Student: The target is an ATP-dependent DNA helicase from Cuscuta europaea.

Target sequence: MPVVEHIDDERVVDALAREEIQYDKEELSSQLMQLLPSLTTEQKEIYDCVINAISTDQGGVYFVHGFGGSGKTFLWNTLAASVRSRGEVLVNVASSGIASLLLPGGRTSHSRFSIPLSIAENSTCNIKRGSPKSRLLIATKLIIWDEAPMTHKYCFEALDKTLRDICSYVNPKNEELPFGGKIVVL

Starting minibinder: MRKLTEEEKEKRRKKLEKFKKRMLEKLFEEPEVFESEDEVILFAKAKTFSEFDVLLKVYNEVMKQ

Predicted starting complex, target first:
């Protein structure tokens, strides 16, 4: 029994990451099969591009902006179902509290990334190396950031610097990649 | 959900054409624009943070007025 208790302790330390993979994979896979046929040809192209980037571990920053309707939200939900059904970690944020409530498992960007309230050019996120948030971000395969154009540039810079620092401990090359090599869709 | 009038669609298309032109001038890669009956989706990829910063600046200057 002691070995099992040690395993449980380690999983408690990584609680944030475990929370993001606890989804019912079969239910999400079924939901995905319902969502995929409803994507337009153009939405499917964007979906395929992002999913391919995740599968090949090719970092990148993808800007997606909708001018009306719920097409962007539908695309986000489809991406989330896809990533989570594979047991992978998705970080789903929005710039405002109201928008974050519309995202499955969503949080505000400031809360999730610990962005300083008094943001400045040289600011970084308040995330300590080895912390639960740091481990969550290292494990993350996709970051979806809704309402990103409404966010101050320094917030993106703070996250970029923080992710480069955190992810460089996993692979030094990540220090030279935007957002530490994470795939970010905004 | 309200459908866009033809006048509203044309105004959005003109803004998007201006956005695409500015992006080509700065990044040499044209963003993709997808238009359906009820929405328009702009899709662009940035390979560096500097490209992302330019993309956001152009978007805010052209699309938000």

Tutor: All structures and binding effects here are predicted by computation rather than measured in a laboratory.

Student: What does Leu16Tyr do to the binder?

Tutor: It is expected to enhance affinity greatly, and becomes the incumbent, the design to beat. Leu16, in the binder's first helix, rests against the target's Phe67. Tyrosine instead lies against the target's His65 and hydrogen-bonds to both its side chain and backbone, while binder Arg12 finds the backbone of Gly66. This loop seems to reward a ring with a polar tip.

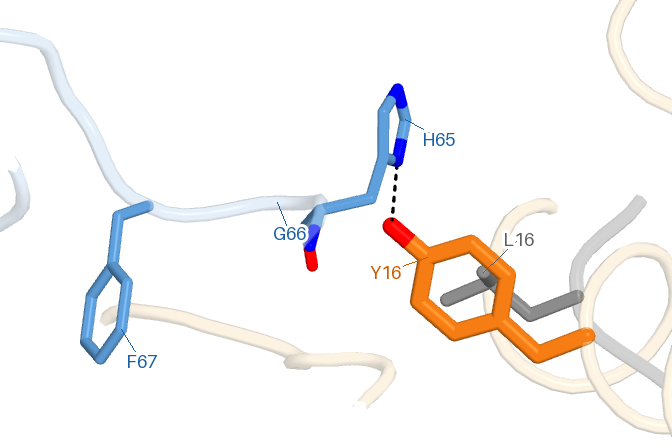
Leu16Tyr beside His65, Gly66 and Phe67, with the old side chain gray, the new one orange and target residues blue. In every panel, a dashed line is a polar contact in that particular model; a bond that most other predictions lack is treated as absent in the text.

Student: And Phe34Leu, in the first strand?

Tutor: Expected affinity is about the same, so the incumbent stays. Leucine covers the target's Glu42, Glu45 and Ile46 just as phenylalanine does, suggesting that this helical surface does not require an aromatic ring.

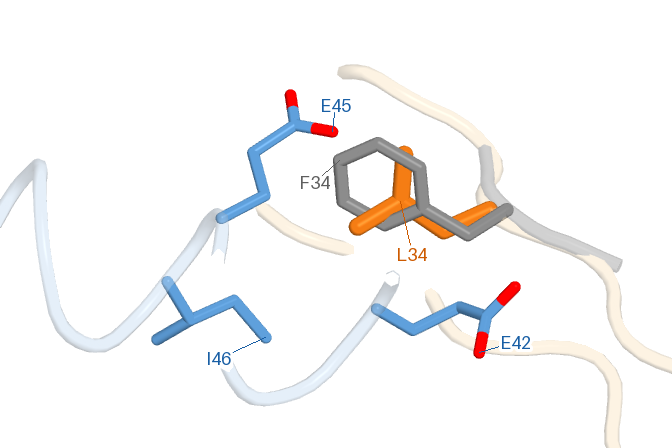
Phe34Leu with the target's Glu42, Glu45 and Ile46.

Student: What about Glu32Asp/Ala44Trp?

Tutor: The pair is expected to reduce affinity sharply. Shortening residue 32 withdraws a negative charge from the target's Glu45, which ought to help. Trp44, in the second strand, keeps the backbone hydrogen bonds to target Phe63 but adds no packing, and binder Tyr16 loses its bond to the His65 backbone. The bulky tryptophan may fit poorly, though neither mutation is tested alone.

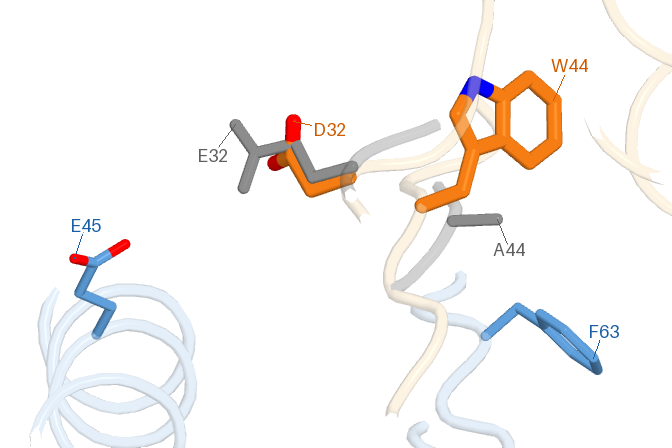
Glu32Asp/Ala44Trp with the target's Glu45 and Phe63.

Student: How does Ser36Asn/Val40Ile fare?

Tutor: This step is expected to enhance affinity, and both mutations join the incumbent. Ser36, in the first strand, only grazes the target's Glu42, whereas the longer asparagine hydrogen-bonds to it. Residue 40 just brushes the target's His65 and Gly66 either way. The new bond is a plausible explanation, but isoleucine, which suits strands, could contribute too.

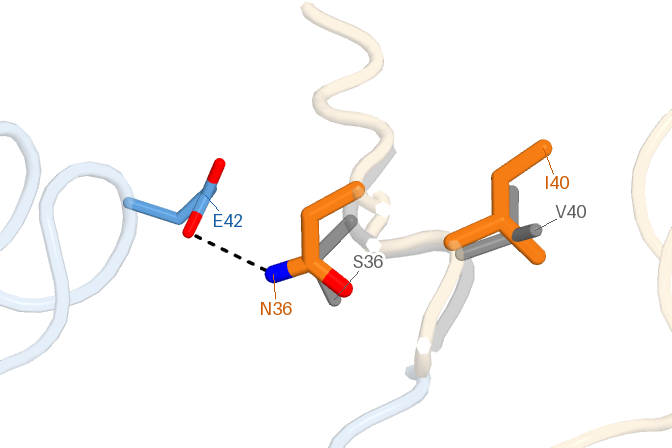
Ser36Asn/Val40Ile with the target's Glu42.

Student: Suppose we make Asn36Arg/Lys47Gly/Leu55Met.

Tutor: A reduction in affinity is expected, so we keep the incumbent. Arginine might seem a natural partner for the target's Glu42, yet it gives up that hydrogen bond and leans on Thr40. Loop residue 47 remains at the fringe of target Pro178, and Met55 meets Phe63 as leucine does. The lost bond or a floppier loop could be responsible.

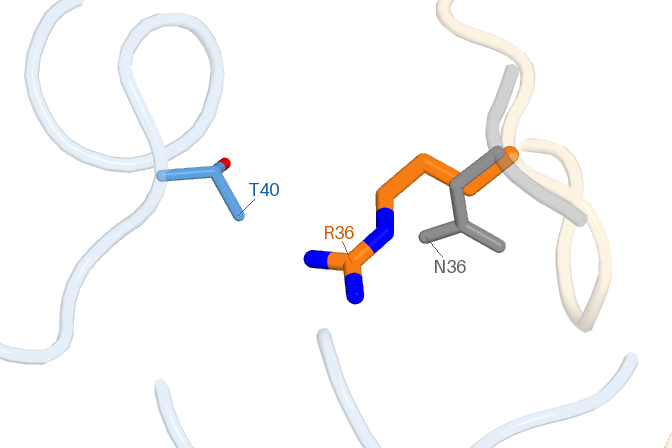
Asn36Arg near the target's Thr40, with the old binder laid onto the new pose.

Student: What happens with Phe49Ile?

Tutor: It is expected to reduce affinity and is set aside. In the binder's second helix, isoleucine reaches the same target residues as phenylalanine: Phe156, Glu157, Asp160 and Phe179. However, the salt bridge from binder Asp53 to target Lys153 disappears, as does a hydrogen bond from binder Glu39 to the Gly68 backbone. Perhaps the smaller side chain changes how the binder settles.

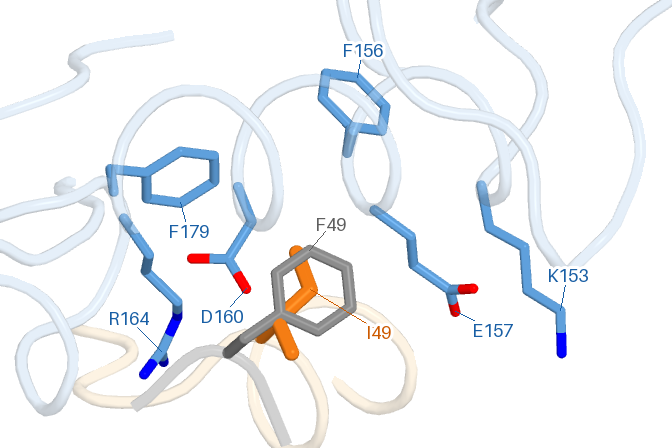
Phe49Ile among the target's Lys153, Phe156, Glu157, Asp160, Arg164 and Phe179.

Student: And Phe34Leu/Asp38Tyr/Asp53Leu?

Tutor: Here the expected reduction in affinity is large, and no reliable binding arrangement emerges, so the new contacts are unknown. Leu34 is tolerated alone, which points toward the other mutations or the combination. In the incumbent, Asp53 pairs with the target's Lys153, while Asp38 sits in a loop with no lasting target contact.

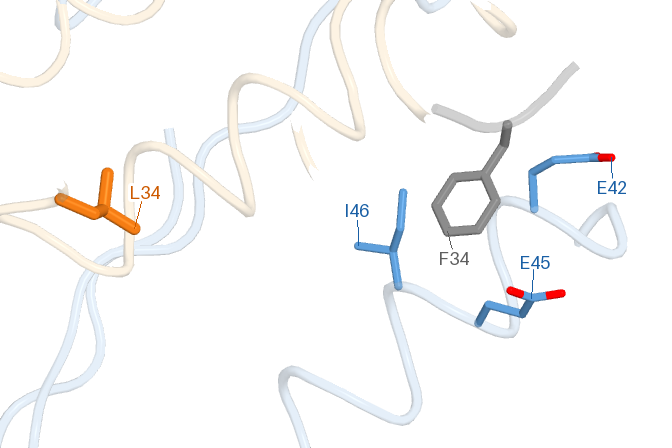
Phe34Leu by the target's Glu42, Glu45 and Ile46, with the variant laid onto the earlier design's pose.

Student: What comes of Phe52Met/Leu56Ala?

Tutor: Together they are expected to reduce affinity. From the second helix, Phe52 fills a hydrophobic patch formed by the target's Val61, Phe156, Phe179 and Leu186. Methionine shifts toward Pro178, leaving Phe156 and Leu186. Alanine at 56 also abandons Phe156 and scarcely reaches Met150, and even binder Phe49 lets go of Phe156. Uncovering that ring probably accounts for the loss.

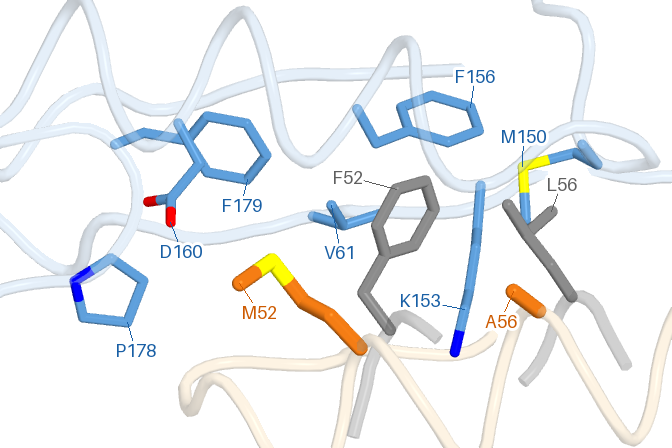
Phe52Met/Leu56Ala with the target's Val61, Met150, Lys153, Phe156, Asp160, Pro178 and Phe179.

Student: How about Phe34Leu/Phe49Ile/Phe52Leu?

Tutor: The trio is expected to enhance affinity and becomes the incumbent. Leu34 and Leu52 preserve their predecessors' contacts, while Ile49 leaves the target's Phe156 but keeps Glu157, Asp160 and Phe179. Binder Ala46 now nestles against target Val61 and binder Glu39 bonds to Thr40, although Tyr16 loosens its hold on His65. Earlier, Leu34 alone is neutral and Ile49 alone unfavorable, so Leu52 may let these smaller side chains fit together, but it is never tested by itself.

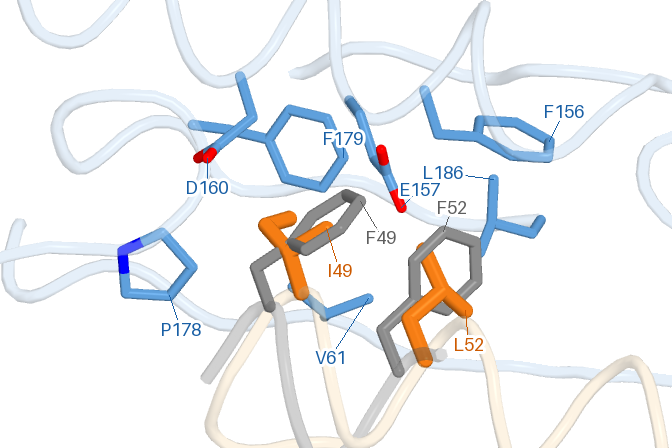
Phe49Ile/Phe52Leu with the target's Val61, Phe156, Glu157, Asp160, Pro178, Phe179 and Leu186.

Student: What does Ala44Met/Leu52Met/Tyr59Met give?

Tutor: It is expected to reduce affinity substantially. Met44 adds packing on the target's Phe63, but Met52 again leaves Phe156 and Leu186. Further along the second helix, Met59 drops tyrosine's contact with target His65 and reaches toward the patch Met52 has vacated. The whole binder shifts, breaking the hydrogen bonds from Arg12 to target Gly66 and Asn36 to target Glu42. The new packing apparently cannot compensate.

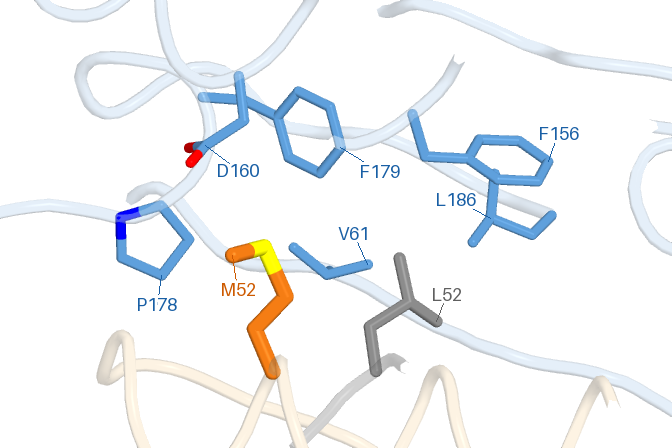
Leu52Met with the target's Val61, Phe156, Asp160, Pro178, Phe179 and Leu186.

Student: And Asp53Leu/Leu55Met?

Tutor: No real change in affinity is expected, and the incumbent stands. Asp53 now touches the target's Lys153 but sits near the like-charged Glu157. Leucine removes that repulsion and packs against both, plus Phe156, while Met55 stays on Phe63. Binder Ile49 and Leu52 lose contact with Glu157 and Phe156 respectively, which may cancel the benefit.

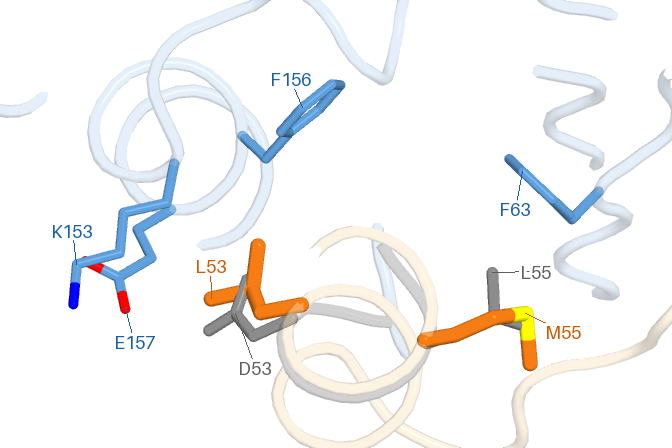
Asp53Leu/Leu55Met with the target's Phe63, Lys153, Phe156 and Glu157.

Student: What about Glu35Thr/Tyr59Lys?

Tutor: That pair is expected to reduce affinity considerably. Residue 35, in the first strand, hardly meets the target's Glu42 in either form. Tyr59 spans the target's Phe63, His65 and Pro149, whereas lysine misses Pro149 and brings a charge to a largely nonpolar surface. That makes Lys59 the likelier cause, without proving it.

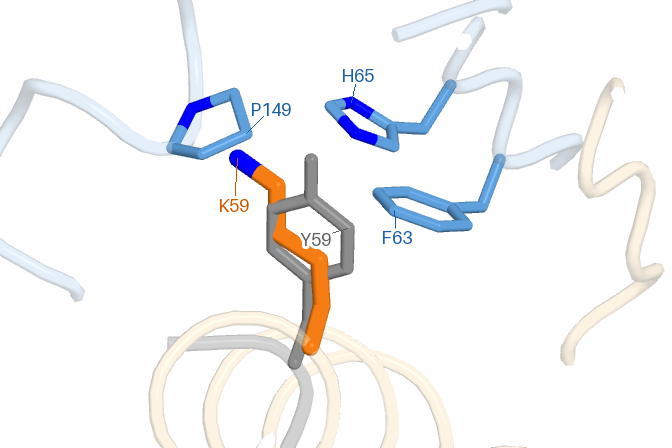
Tyr59Lys with the target's Phe63, His65 and Pro149.

Student: What does Leu55Met do alone?

Tutor: Affinity is expected to stay essentially level, so leucine remains. Both hydrophobic side chains rest on the target's Phe63. This suggests that the earlier loss with Asn36Arg/Lys47Gly/Leu55Met comes from the other mutations, though the background differs.

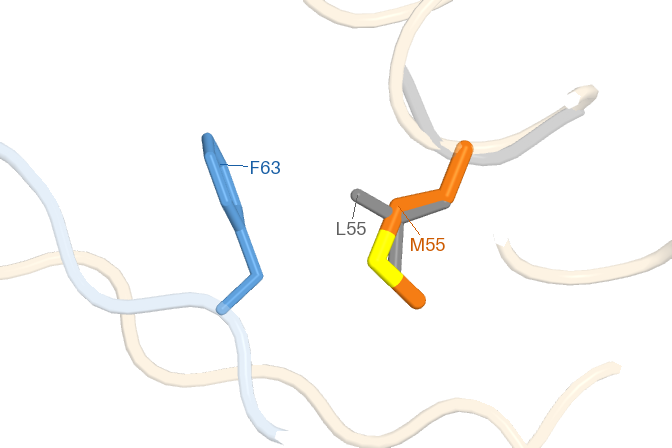
Leu55Met against the target's Phe63.

Student: Suppose we try Phe43Ser/Lys45Met/Leu56His.

Tutor: This is expected to reduce affinity severely, and the binder has no dependable predicted placement. In the incumbent's second strand, Phe43 sits among the target's Ile46, Cys49, Tyr62 and Val64, and Lys45 lies along Tyr62. Binder Leu56 covers Phe63, Pro149 and Phe156. Polar replacements at 43 and 56 plausibly undermine both hydrophobic anchors at once.

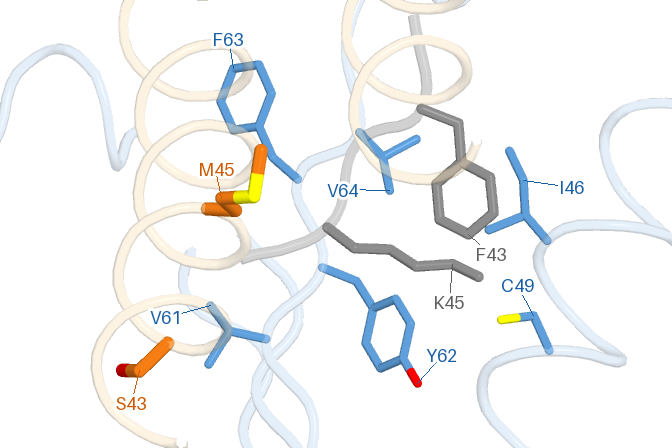
Phe43Ser/Lys45Met near the target's Ile46, Cys49 and Val61 through Val64, with the variant laid onto the earlier design's pose.

Student: How does Glu39Arg/Tyr59Met turn out?

Tutor: A steep reduction in affinity is expected. Glu39, in the second strand, hydrogen-bonds to the target's Thr40 and Gln43 despite the nearby negative Glu42. Arginine forfeits those bonds and merely skims Glu42. Met59 loses target Pro149, and binder Asn60 loses its bond to that proline's backbone. Either mutation could be costly.

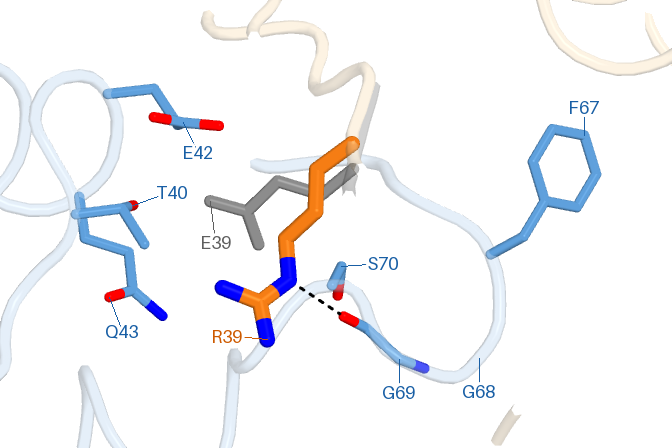
Glu39Arg with the target's Thr40, Glu42, Gln43 and Phe67 through Ser70.

Student: And Leu34Ala/Leu42Phe/Tyr59Ser?

Tutor: These are expected to reduce affinity by a wide margin. Alanine at 34 loses its hold on the target's Glu42, Glu45 and Ile46. Phe42 keeps the backbone pairing with target His65 and adds packing on Phe63. Ser59 retains tyrosine's neighbors and hydrogen-bonds to His65, but offers much less surface. Shrinking residues 34 and 59 may outweigh those gains.

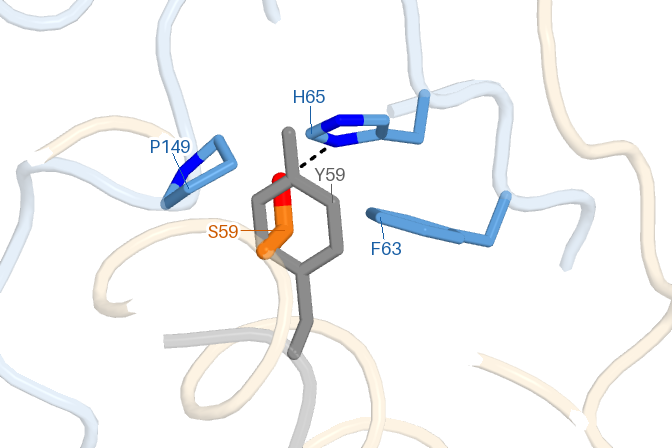
Tyr59Ser with the target's Phe63, His65 and Pro149.

Student: What happens with Asp38Gly/Lys64Arg?

Tutor: They are expected to reduce affinity markedly, and their own contacts do not explain why. Residue 38 has no persistent target partner in either form, and Arg64, at the end of the second helix, only grazes the target's Pro149 and Met150. Elsewhere, binder Glu39 loses its bond to Thr40, and Arg12 its bond to Gly66. Glycine might loosen the loop that positions Glu39.

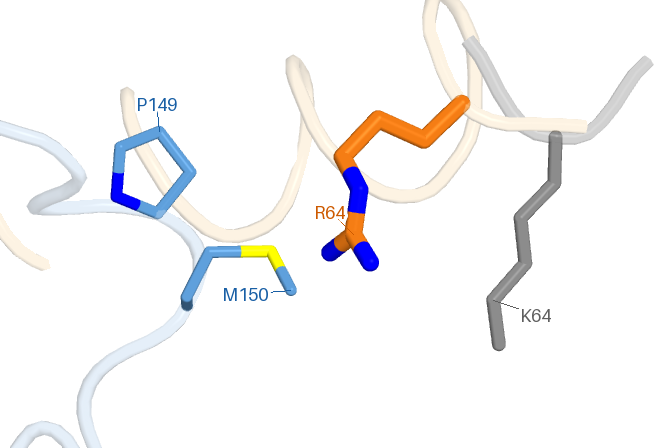
Lys64Arg near the target's Pro149 and Met150.

Student: Which design comes out best?

Tutor: The incumbent carrying Leu16Tyr/Phe34Leu/Ser36Asn/Val40Ile/Phe49Ile/Phe52Leu. It has a confidently predicted interface and is expected to bind far more tightly than the start.

Final sequence: MRKLTEEEKEKRRKKYEKFKKRMLEKLFEEPEVLENEDEIILFAKAKTISELDVLLKVYNEVMKQ

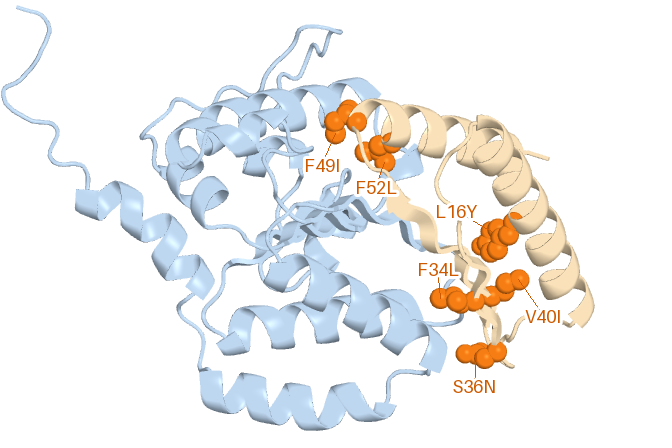
The final complex, with the target pale blue, the binder pale orange and side chains that differ from the start as orange spheres.

Student: So what does this target want from a binder?

Tutor: The predictions favor a strand whose backbone, at binder positions 42, 44 and 46, pairs with the target's His65, Phe63 and Val61, with hydrophobic packing on both faces. On one face, Phe43 and a leucine or phenylalanine at 34 cover the target helix around Ile46. On the other, Ile49 with Leu52, backed by Leu56, covers the patch around target Phe156 and Phe179. Position 55 accepts leucine or methionine, and Tyr59 spans the target's Phe63, His65 and Pro149.

At the rim, they favor tyrosine at 16, the clearest single gain, and hydrogen bonds from binder Arg12, Asn36 and Glu39 to the target's Gly66 backbone, Glu42, and Thr40 and Gln43, respectively.

They disfavor designs with bulk at 44, methionine at 52, arginine at 36 or 39, small or polar residues at 34, 43 or 56, or replacements for Asp38 or Tyr59. Those warnings come from combined mutations, so individual blame is uncertain, and as Ile49 shows, a side chain's predicted worth can depend on what surrounds it.